Side-chain edits to a minibinder for the dioxygenase AlkB

The target is the alpha-ketoglutarate-dependent dioxygenase AlkB from a gammaproteobacterium: MTYAPPQHVASAGTTPADLRELLLVPAFLSRRDADELFRHCLADLDWRQERVRLFGREMDAPRLCACYGRPGLAYRYSGVTRRCAPWTAPLREAVERIGQRLGASFNFVLANRYRDGSDAVGWHADDERGIGPVIASVSLGSERLFRVRPREGGPSTALRLGHGDLVLMWGRCQRDFRHALPRTRAPVGTRVNLTLRRVGSPGFRARAGVT

The starting binder has 94 residues: SLKEAYEHFEANVTGVKSFNKQIKLLLKKYKELKEKGEVFSKEDKDAMSDIVFDSLNLMEEFGPEGLEEEDKEDYKQIQETVKEFVDEFEELNK

Modelled complex:
């Protein structure tokens, strides 16, 4: 069985010419729903500095993160492990509704907060073992430029991701492409991205795959 | 500039051998700038951060698990080169 977006989602979105198994759906969340979710995320999520371990050193990555999911899930990024928190009610409700709309089931969210244009995430893919085929990325707050490029090389494709926008990825998207949220000197405000996934059994450790 | 060299790096890493080639070119460019005694701006520090974190991601993508035998020496050299970048980045942030 191969996942495909439900017809009502597919018809509301676009796939850029150079990309495959990726769909951009502008204003996937209504303005009202996006505002409410954004406010909740800013006020109530347990934001921590993203950290990595490299060559025996711990360093701060340029963003804040929070991890939510079923009890026993853990989030691992470059040698640093963080236990996921239990759902907040608004976040659980949003994730369940998004799953219903997409014909998918999500049990894990990595939230990333980019405080301004100096916060970023470098090129990577969300290709950890035990991840289900569907990844939903929901943007809240300030518009940022999101880039996707083939792993085999070549130019990147830019997507402008604004408040309430969805990027839906499935199939071989993570095997074929890397993505990044580059720094910008443009005067941008705060962005929150929610990366929704289906992850396997308890003890699964996800790499930081963000949009 | 360092940012321009980094952008070239981003575009040209498709595997372990190209990673090794490109990260060495980046380190060479960094050392040229440092030898000129140039004061590193915020933009240069940002580029260094980007080099470090992109290299982390690429190293995890290419290995060490599943690394082809023919790529092991290149991967070791990548690790050594990236470690130099990490050391320099830490120095810039003191």
């Amino acid at each position: 069985m191969t996942y495909a977006p439900p017809q009502h989602v597919a018809s509301a979105g676009t796939t850029p010419a150079d990309l495959r198994e990726l769909l951009l759906v502008p204003a996937f969340l209504s303005r009202r729903d996006a505002d409410e979710l954004f406010r909740h995320c800013l006020a109530d999520l347990d934001w921590r500095q993203e950290r990595v371990r490299l060559f025996g050193r711990e360093m701060d990555a340029p963003r804040l993160c929070a991890c939510y999911g079923r009890p026993g899930l853990a989030y691992r990024y470059s040698g640093v492990t963080r236990r996921c928190a239990p759902w907040t009610a608004p976040l659980r409700e949003a994730v369940e509704r998004i799953g219903q709309r997409l014909g998918a089931s999500f049990n894990f969210v990595l939230a990333n907060r980019y405080r301004d244009g100096s916060d970023a995430v470098g090129w990577h893919a969300d290709d950890e073992r035990g991840i289900g085929p569907v990844i939903a990325s929901v943007s809240l707050g300030s518009e940022r430029l999101f880039r996707v490029r083939p792993r085999e090389g070549g130019p990147s494709t830019a997507l402008r991701l604004g408040h309430g926008d969805l990027v839906l990825m499935w199939g071989r998207c993570q095997r074929d492409f890397r993505h990044a949220l580059p720094r910008t000197r443009a005067p941008v405000g705060t962005r929150v991205n929610l990366t929704l996934r289906r992850v396997g059994s308890p003890g699964f450790r996800a790499r930081a795959g963000v949009t | 500039s360092l940012k321009e060299a980094y952008e070239h790096f981003e575009a040209n890493v498709t595997g372990v051998k190209s990673f090794n080639k490109q990260i060495k070119l980046l380190l060479k460019k960094y050392k040229e700038l440092k030898e000129k005694g140039e004061v590193f701006s915020k933009e240069d520090k940002d580029a260094m951060s980007d080099i470090v974190f992109d290299s982390l991601n690429l190293m995890e993508e290419f290995g060490p698990e599943g690394l082809e035998e023919e790529d092991k020496e290149d991967y070791k050299q990548i690790q050594e080169t990236v470690k130099e970048f990490v050391d320099e980045f830490e120095e810039l942030n003191k």

The site spans strands and loops of the target. It includes a largely hydrophobic stretch (Val52, Leu54, Phe55, Met59, Ala61 and Pro62), the aromatic residues Tyr77 and Trp123, and several arginines, among them Arg57, Arg151, Arg178 and Arg183. The binder meets it mainly through helices 3 and 4. All structures and outcomes here come from a structural model and remain unverified by experiment. Each candidate is compared with the parent sequence, the best design up to that point.

The first candidate, E43D, leaves predicted binding about the same. Binder Glu43, in helix 3, forms a salt bridge with target Arg185, and the shorter aspartate still reaches it. The edit is not kept.

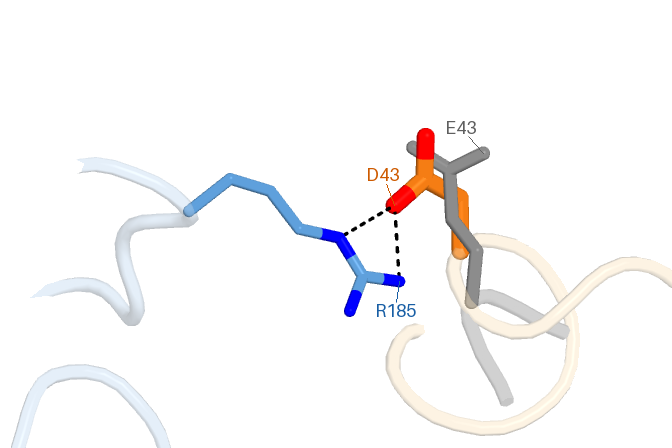
E43D beside target Arg185, with the old side chain in gray, the new one in orange and target residues in blue. Only one of the repeated predictions is pictured each time, with dashes for its possible hydrogen bonds; the text goes by what most predictions agree on, which may be fewer bonds.

V82I, in helix 4, also makes little predicted difference. Isoleucine packs against target Phe55 as valine does. Elsewhere, binder Glu60 gains a backbone hydrogen bond with target Arg207, while binder Leu56 and Val86 lose contact with target Leu54 and Phe55, respectively. The parent sequence stands.

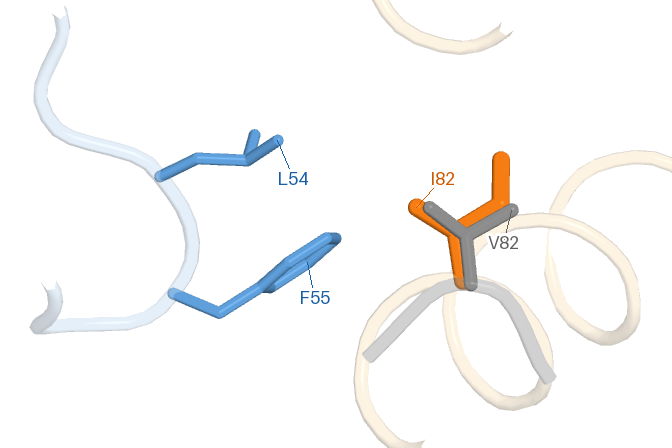
V82I with target Leu54 and Phe55.

With Q79M, predicted binding is again essentially unchanged. Both side chains lie against target Phe55 from helix 4, so a more hydrophobic neighbor for that ring brings no evident benefit here. Glutamine stays.

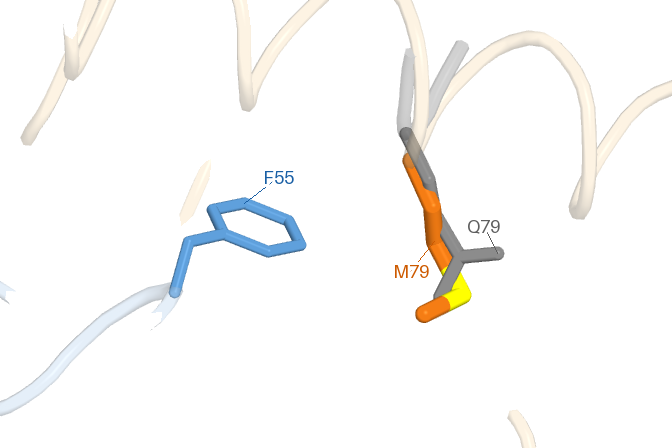
Q79M next to target Phe55.

F53R is predicted to impair binding severely. Binder Phe53, in helix 3, rests on target Val52, Ala61 and Pro62, whereas the arginine variant cannot be placed on the target with confidence. A flexible, charged side chain is probably a poor substitute for a ring on this nonpolar surface, and the edit is discarded.

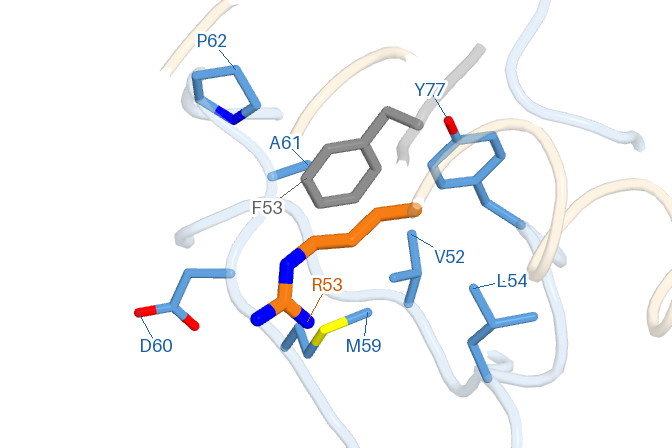
F53R laid onto the parent's pose, among target Val52, Leu54, Met59, Asp60, Ala61, Pro62 and Tyr77.

The candidate L56T is predicted to impair binding, and it is dropped. Leucine at this helix 3 position touches target Val52, Leu54 and Ser78, but threonine reaches only Leu54. Binder Met59 also comes away from target Phe55. Threonine is likely too small and polar to cover this hydrophobic patch.

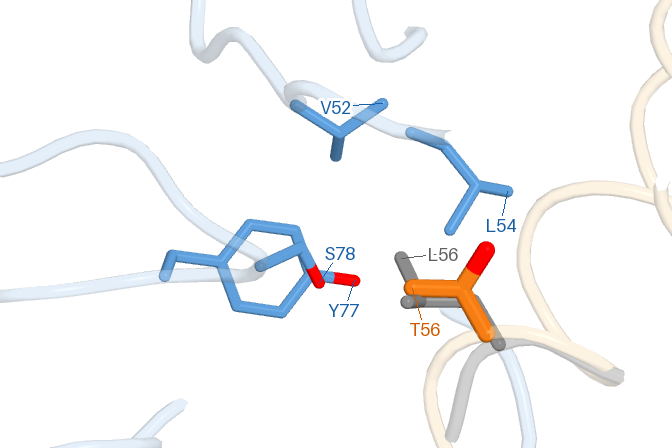
L56T with target Val52, Leu54, Tyr77 and Ser78.

E90Q has no appreciable effect on predicted binding. Binder Glu90, in helix 4, forms a salt bridge with target Arg57. Glutamine gives up the charge but still packs against the arginine, and it hydrogen-bonds to the backbone of target Glu58, which may compensate. The parent keeps glutamate.

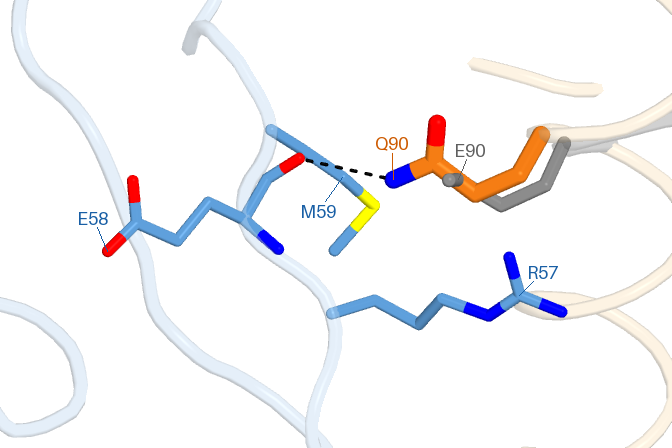
E90Q near target Arg57, Glu58 and Met59.

For F53Y, the model predicts impaired binding. Tyrosine preserves the packing on target Val52, Ala61 and Pro62 and adds a hydrogen bond to the backbone of target Asp60, while binder Asp54 gains packing on target Trp123. These contacts do not explain the setback, though burying a hydroxyl may cost more than the new bond repays. Phenylalanine is retained.

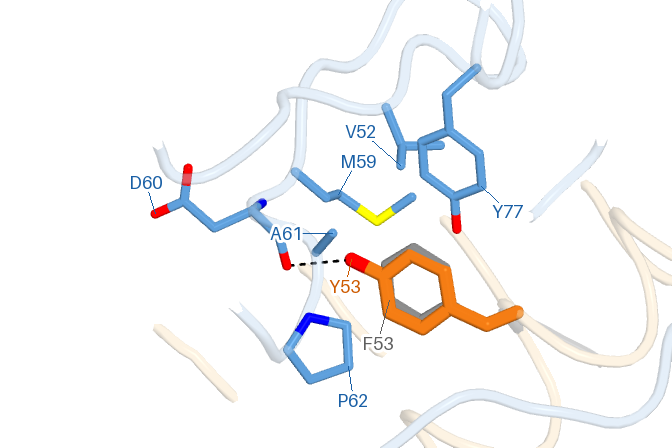
F53Y among target Val52, Met59, Asp60, Ala61, Pro62 and Tyr77.

L58K, in helix 3, is predicted to bind about as well as the parent sequence. Leucine packs against target Arg178, and lysine puts a positive charge near that arginine, apparently at little net cost. Binder Asp54 loses its hydrogen bond to target Trp123 and binder Met59 leaves target Phe55, while binder Phe53 and Glu90 gain packing on target Asp60 and Met59, respectively. The edit is not adopted.

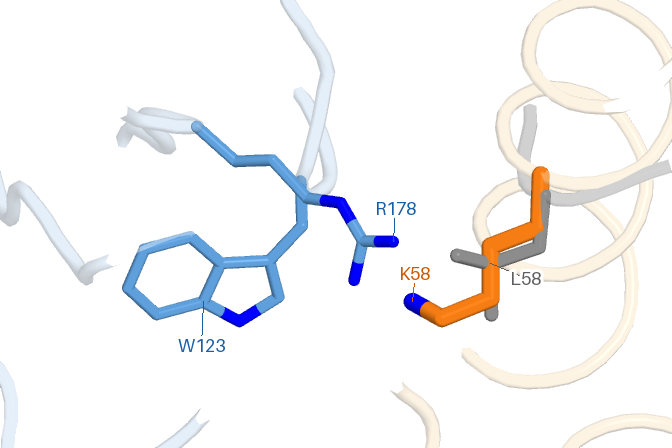
L58K with target Trp123 and Arg178.

E61T is predicted to impair binding greatly. From helix 3, binder Glu61 forms salt bridges with target Arg151 and Arg178. The short, neutral threonine merely grazes target Arg178 and Arg207, and binder Met59 loses its contact with target Phe55. The lost charge pairing is the likeliest cause, and glutamate stays.

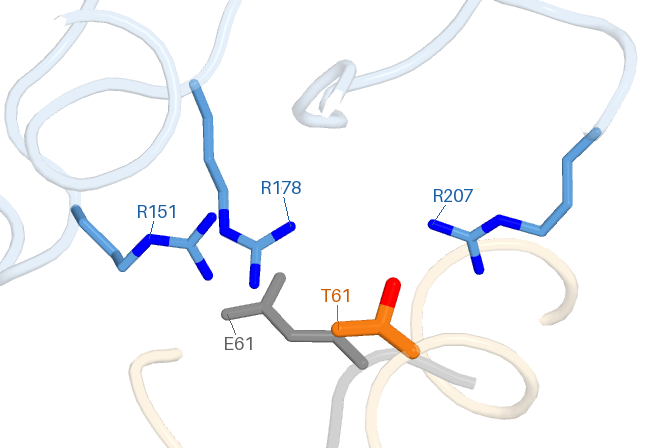
E61T facing target Arg151, Arg178 and Arg207.

A large impairment of binding is predicted for S49D. Binder Ser49, in helix 3, hydrogen-bonds to target Arg183, and with aspartate the model finds no reliable arrangement of the complex. An acid might seem a natural partner for arginine, but binder Asp46 and Asp50 already pair with this one. Another carboxylate may repel them or fail to fit, and the edit is rejected.

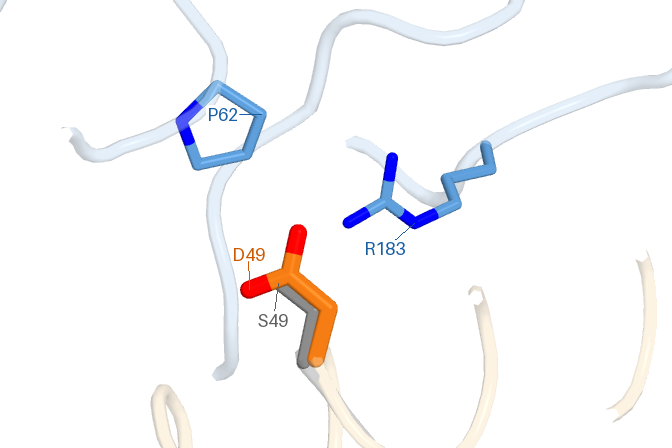
S49D laid onto the parent's pose, with target Pro62 and Arg183.

L58A is predicted to impair binding sharply, so leucine remains. Alanine is too short to reproduce leucine's packing on target Arg178, and the binder's placement becomes uncertain. Since lysine is tolerated here, the position seems to need a long side chain, whether to meet the target or to support the binder's own helices.

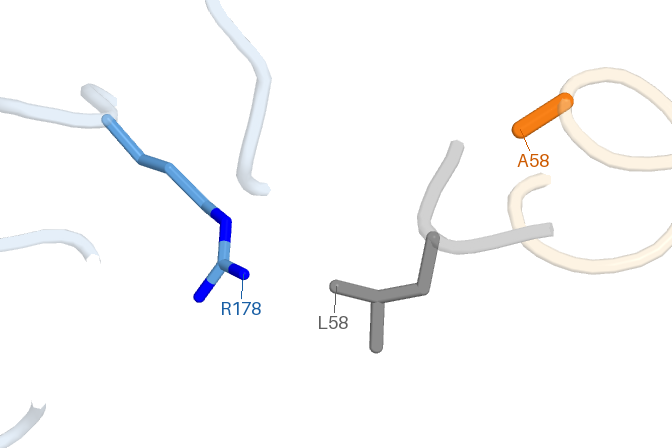
L58A laid onto the parent's pose, beside target Arg178.

The candidate E10A is predicted to improve binding and becomes the parent sequence. Binder Glu10, in helix 1, packs on target Trp123 and makes a backbone hydrogen bond with target Arg149, while alanine only brushes those residues. Lost contacts do not account for a gain. Alanine may stabilize the helix or spare the interface a partly buried charge.

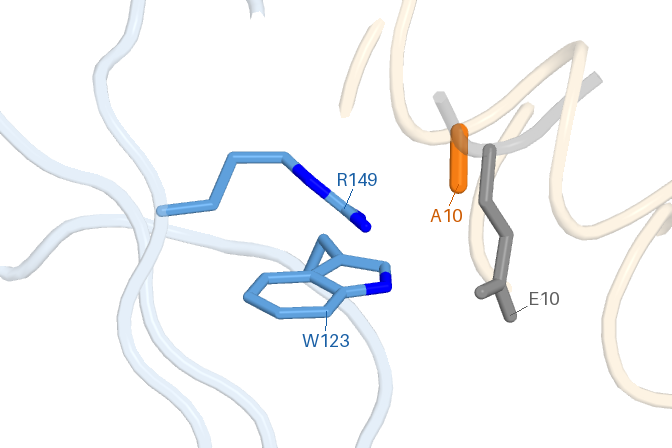
E10A with target Trp123 and Arg149.

E35S is neutral for predicted binding and is not carried forward. This helix 2 position has no lasting contact with the target as either glutamate or serine. Binder Val86 loses its packing on target Arg57, without evident consequence.

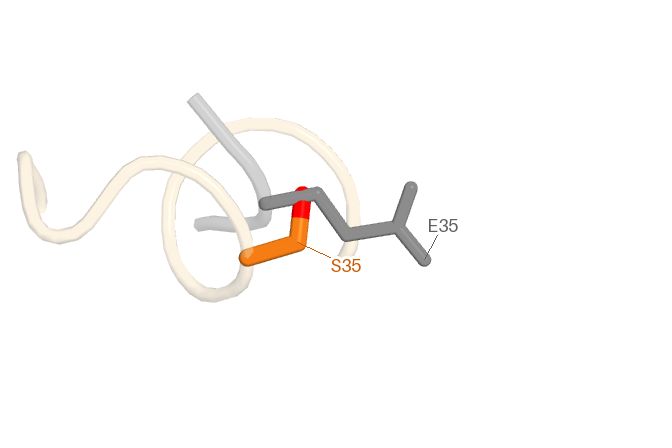
E35S, with no target residue close enough to be drawn.

L56I is predicted to improve binding, and it joins E10A in the parent sequence. Leucine now touches target Val52, Leu54, Tyr77 and Ser78, while isoleucine keeps only the hydrophobic Val52 and Leu54. Binder Asn57 gains a hydrogen bond to target Tyr77, and binder Val86 leaves target Leu54. Isoleucine is beta-branched like threonine, so branching alone cannot explain both results. It probably preserves the nonpolar bulk that threonine lacks, in a shape that lets Asn57 reach the tyrosine.

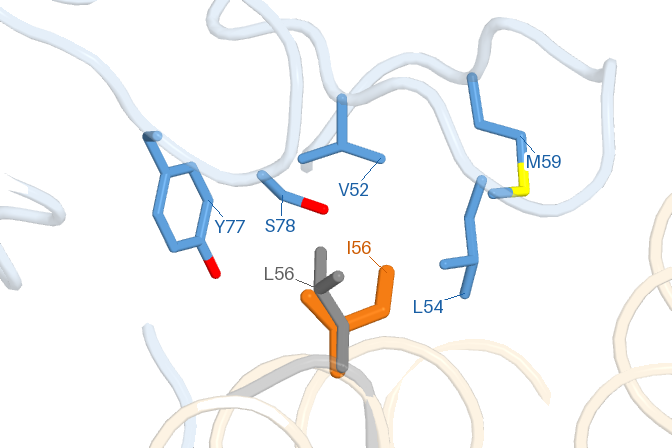
L56I among target Val52, Leu54, Met59, Tyr77 and Ser78.

With D54Q, in helix 3, binding is predicted to improve, and the edit is carried forward. Aspartate hydrogen-bonds to the backbone of target Trp123. Glutamine keeps that bond and also packs against the tryptophan, which plausibly suits a longer, uncharged side chain. Binder Ile56 gains contact with target Tyr77, although binder Leu58 and Glu61 lose their packing on target Arg178 and Arg151, respectively. Whatever bulk contributes at position 58, it therefore seems not to require touching Arg178.

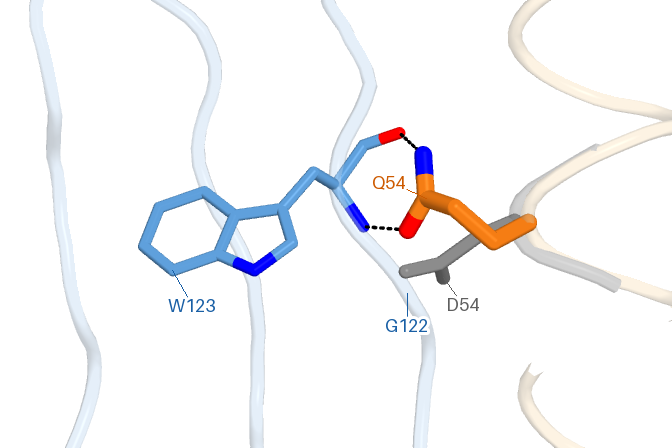
D54Q beside target Gly122 and Trp123.

K42R scarcely alters predicted binding. Binder Lys42, in helix 3, is by now only in glancing contact with target Ser118, and arginine finds no consistent partner. The parent keeps lysine.

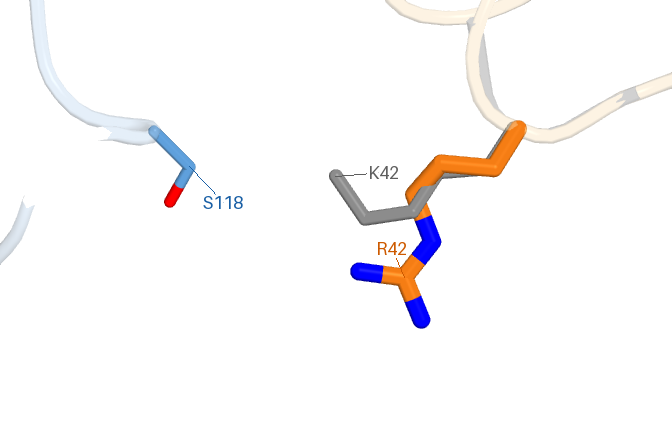
K42R near target Ser118.

Y6F, in helix 1, leaves predicted binding much as it was. Tyrosine only skims target Trp123, and phenylalanine makes no persistent contact, so the hydroxyl appears to matter little. The edit is not kept.

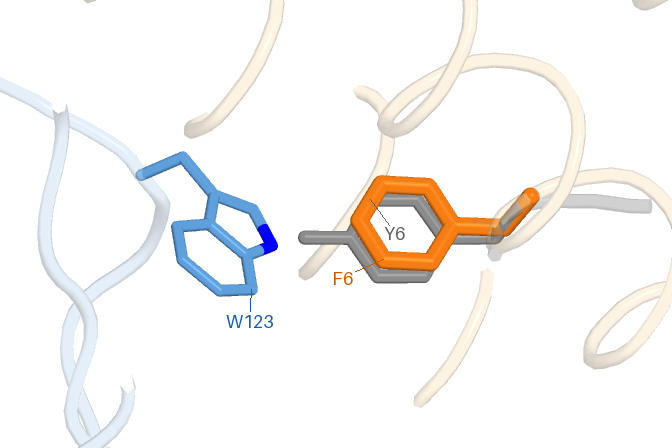
Y6F near target Trp123.

The best design carries E10A/D54Q/L56I. It is predicted to bind far better than the starting binder, and its interface is modelled with confidence. Its sequence is: SLKEAYEHFAANVTGVKSFNKQIKLLLKKYKELKEKGEVFSKEDKDAMSDIVFQSINLMEEFGPEGLEEEDKEDYKQIQETVKEFVDEFEELNK

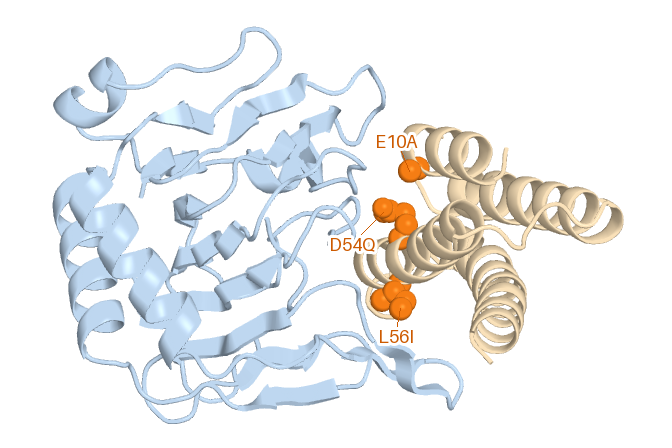
The final complex, with the target in pale blue, the binder in pale orange and the side chains changed by E10A/D54Q/L56I as orange spheres.

The predictions favor a binder whose helix 3 sets nonpolar side chains on the target's hydrophobic stretch: phenylalanine at position 53 over target Val52, Ala61 and Pro62, and isoleucine at 56 against target Val52 and Leu54. Beside them, binder Gln54 and Asn57 hydrogen-bond to the backbone of target Trp123, with Asn57 also reaching target Tyr77. Position 58 appears to need a long side chain, and alanine is preferred to glutamate at position 10.

Around this core, the predictions favor glutamate at 61 to pair with target Arg151 and Arg178, and a small, neutral serine at 49 for target Arg183. Binder Asp46 and Asp50 also pair with Arg183, though neither is tested by an edit. Helix 4 covers target Phe55, Arg57 and Met59 and tolerates the edits tried at 79, 82 and 90. The changes to avoid are a charge or hydroxyl at 53, a small polar residue at 56, truncation at 58, loss of the long acidic side chain at 61 and an extra acid at 49.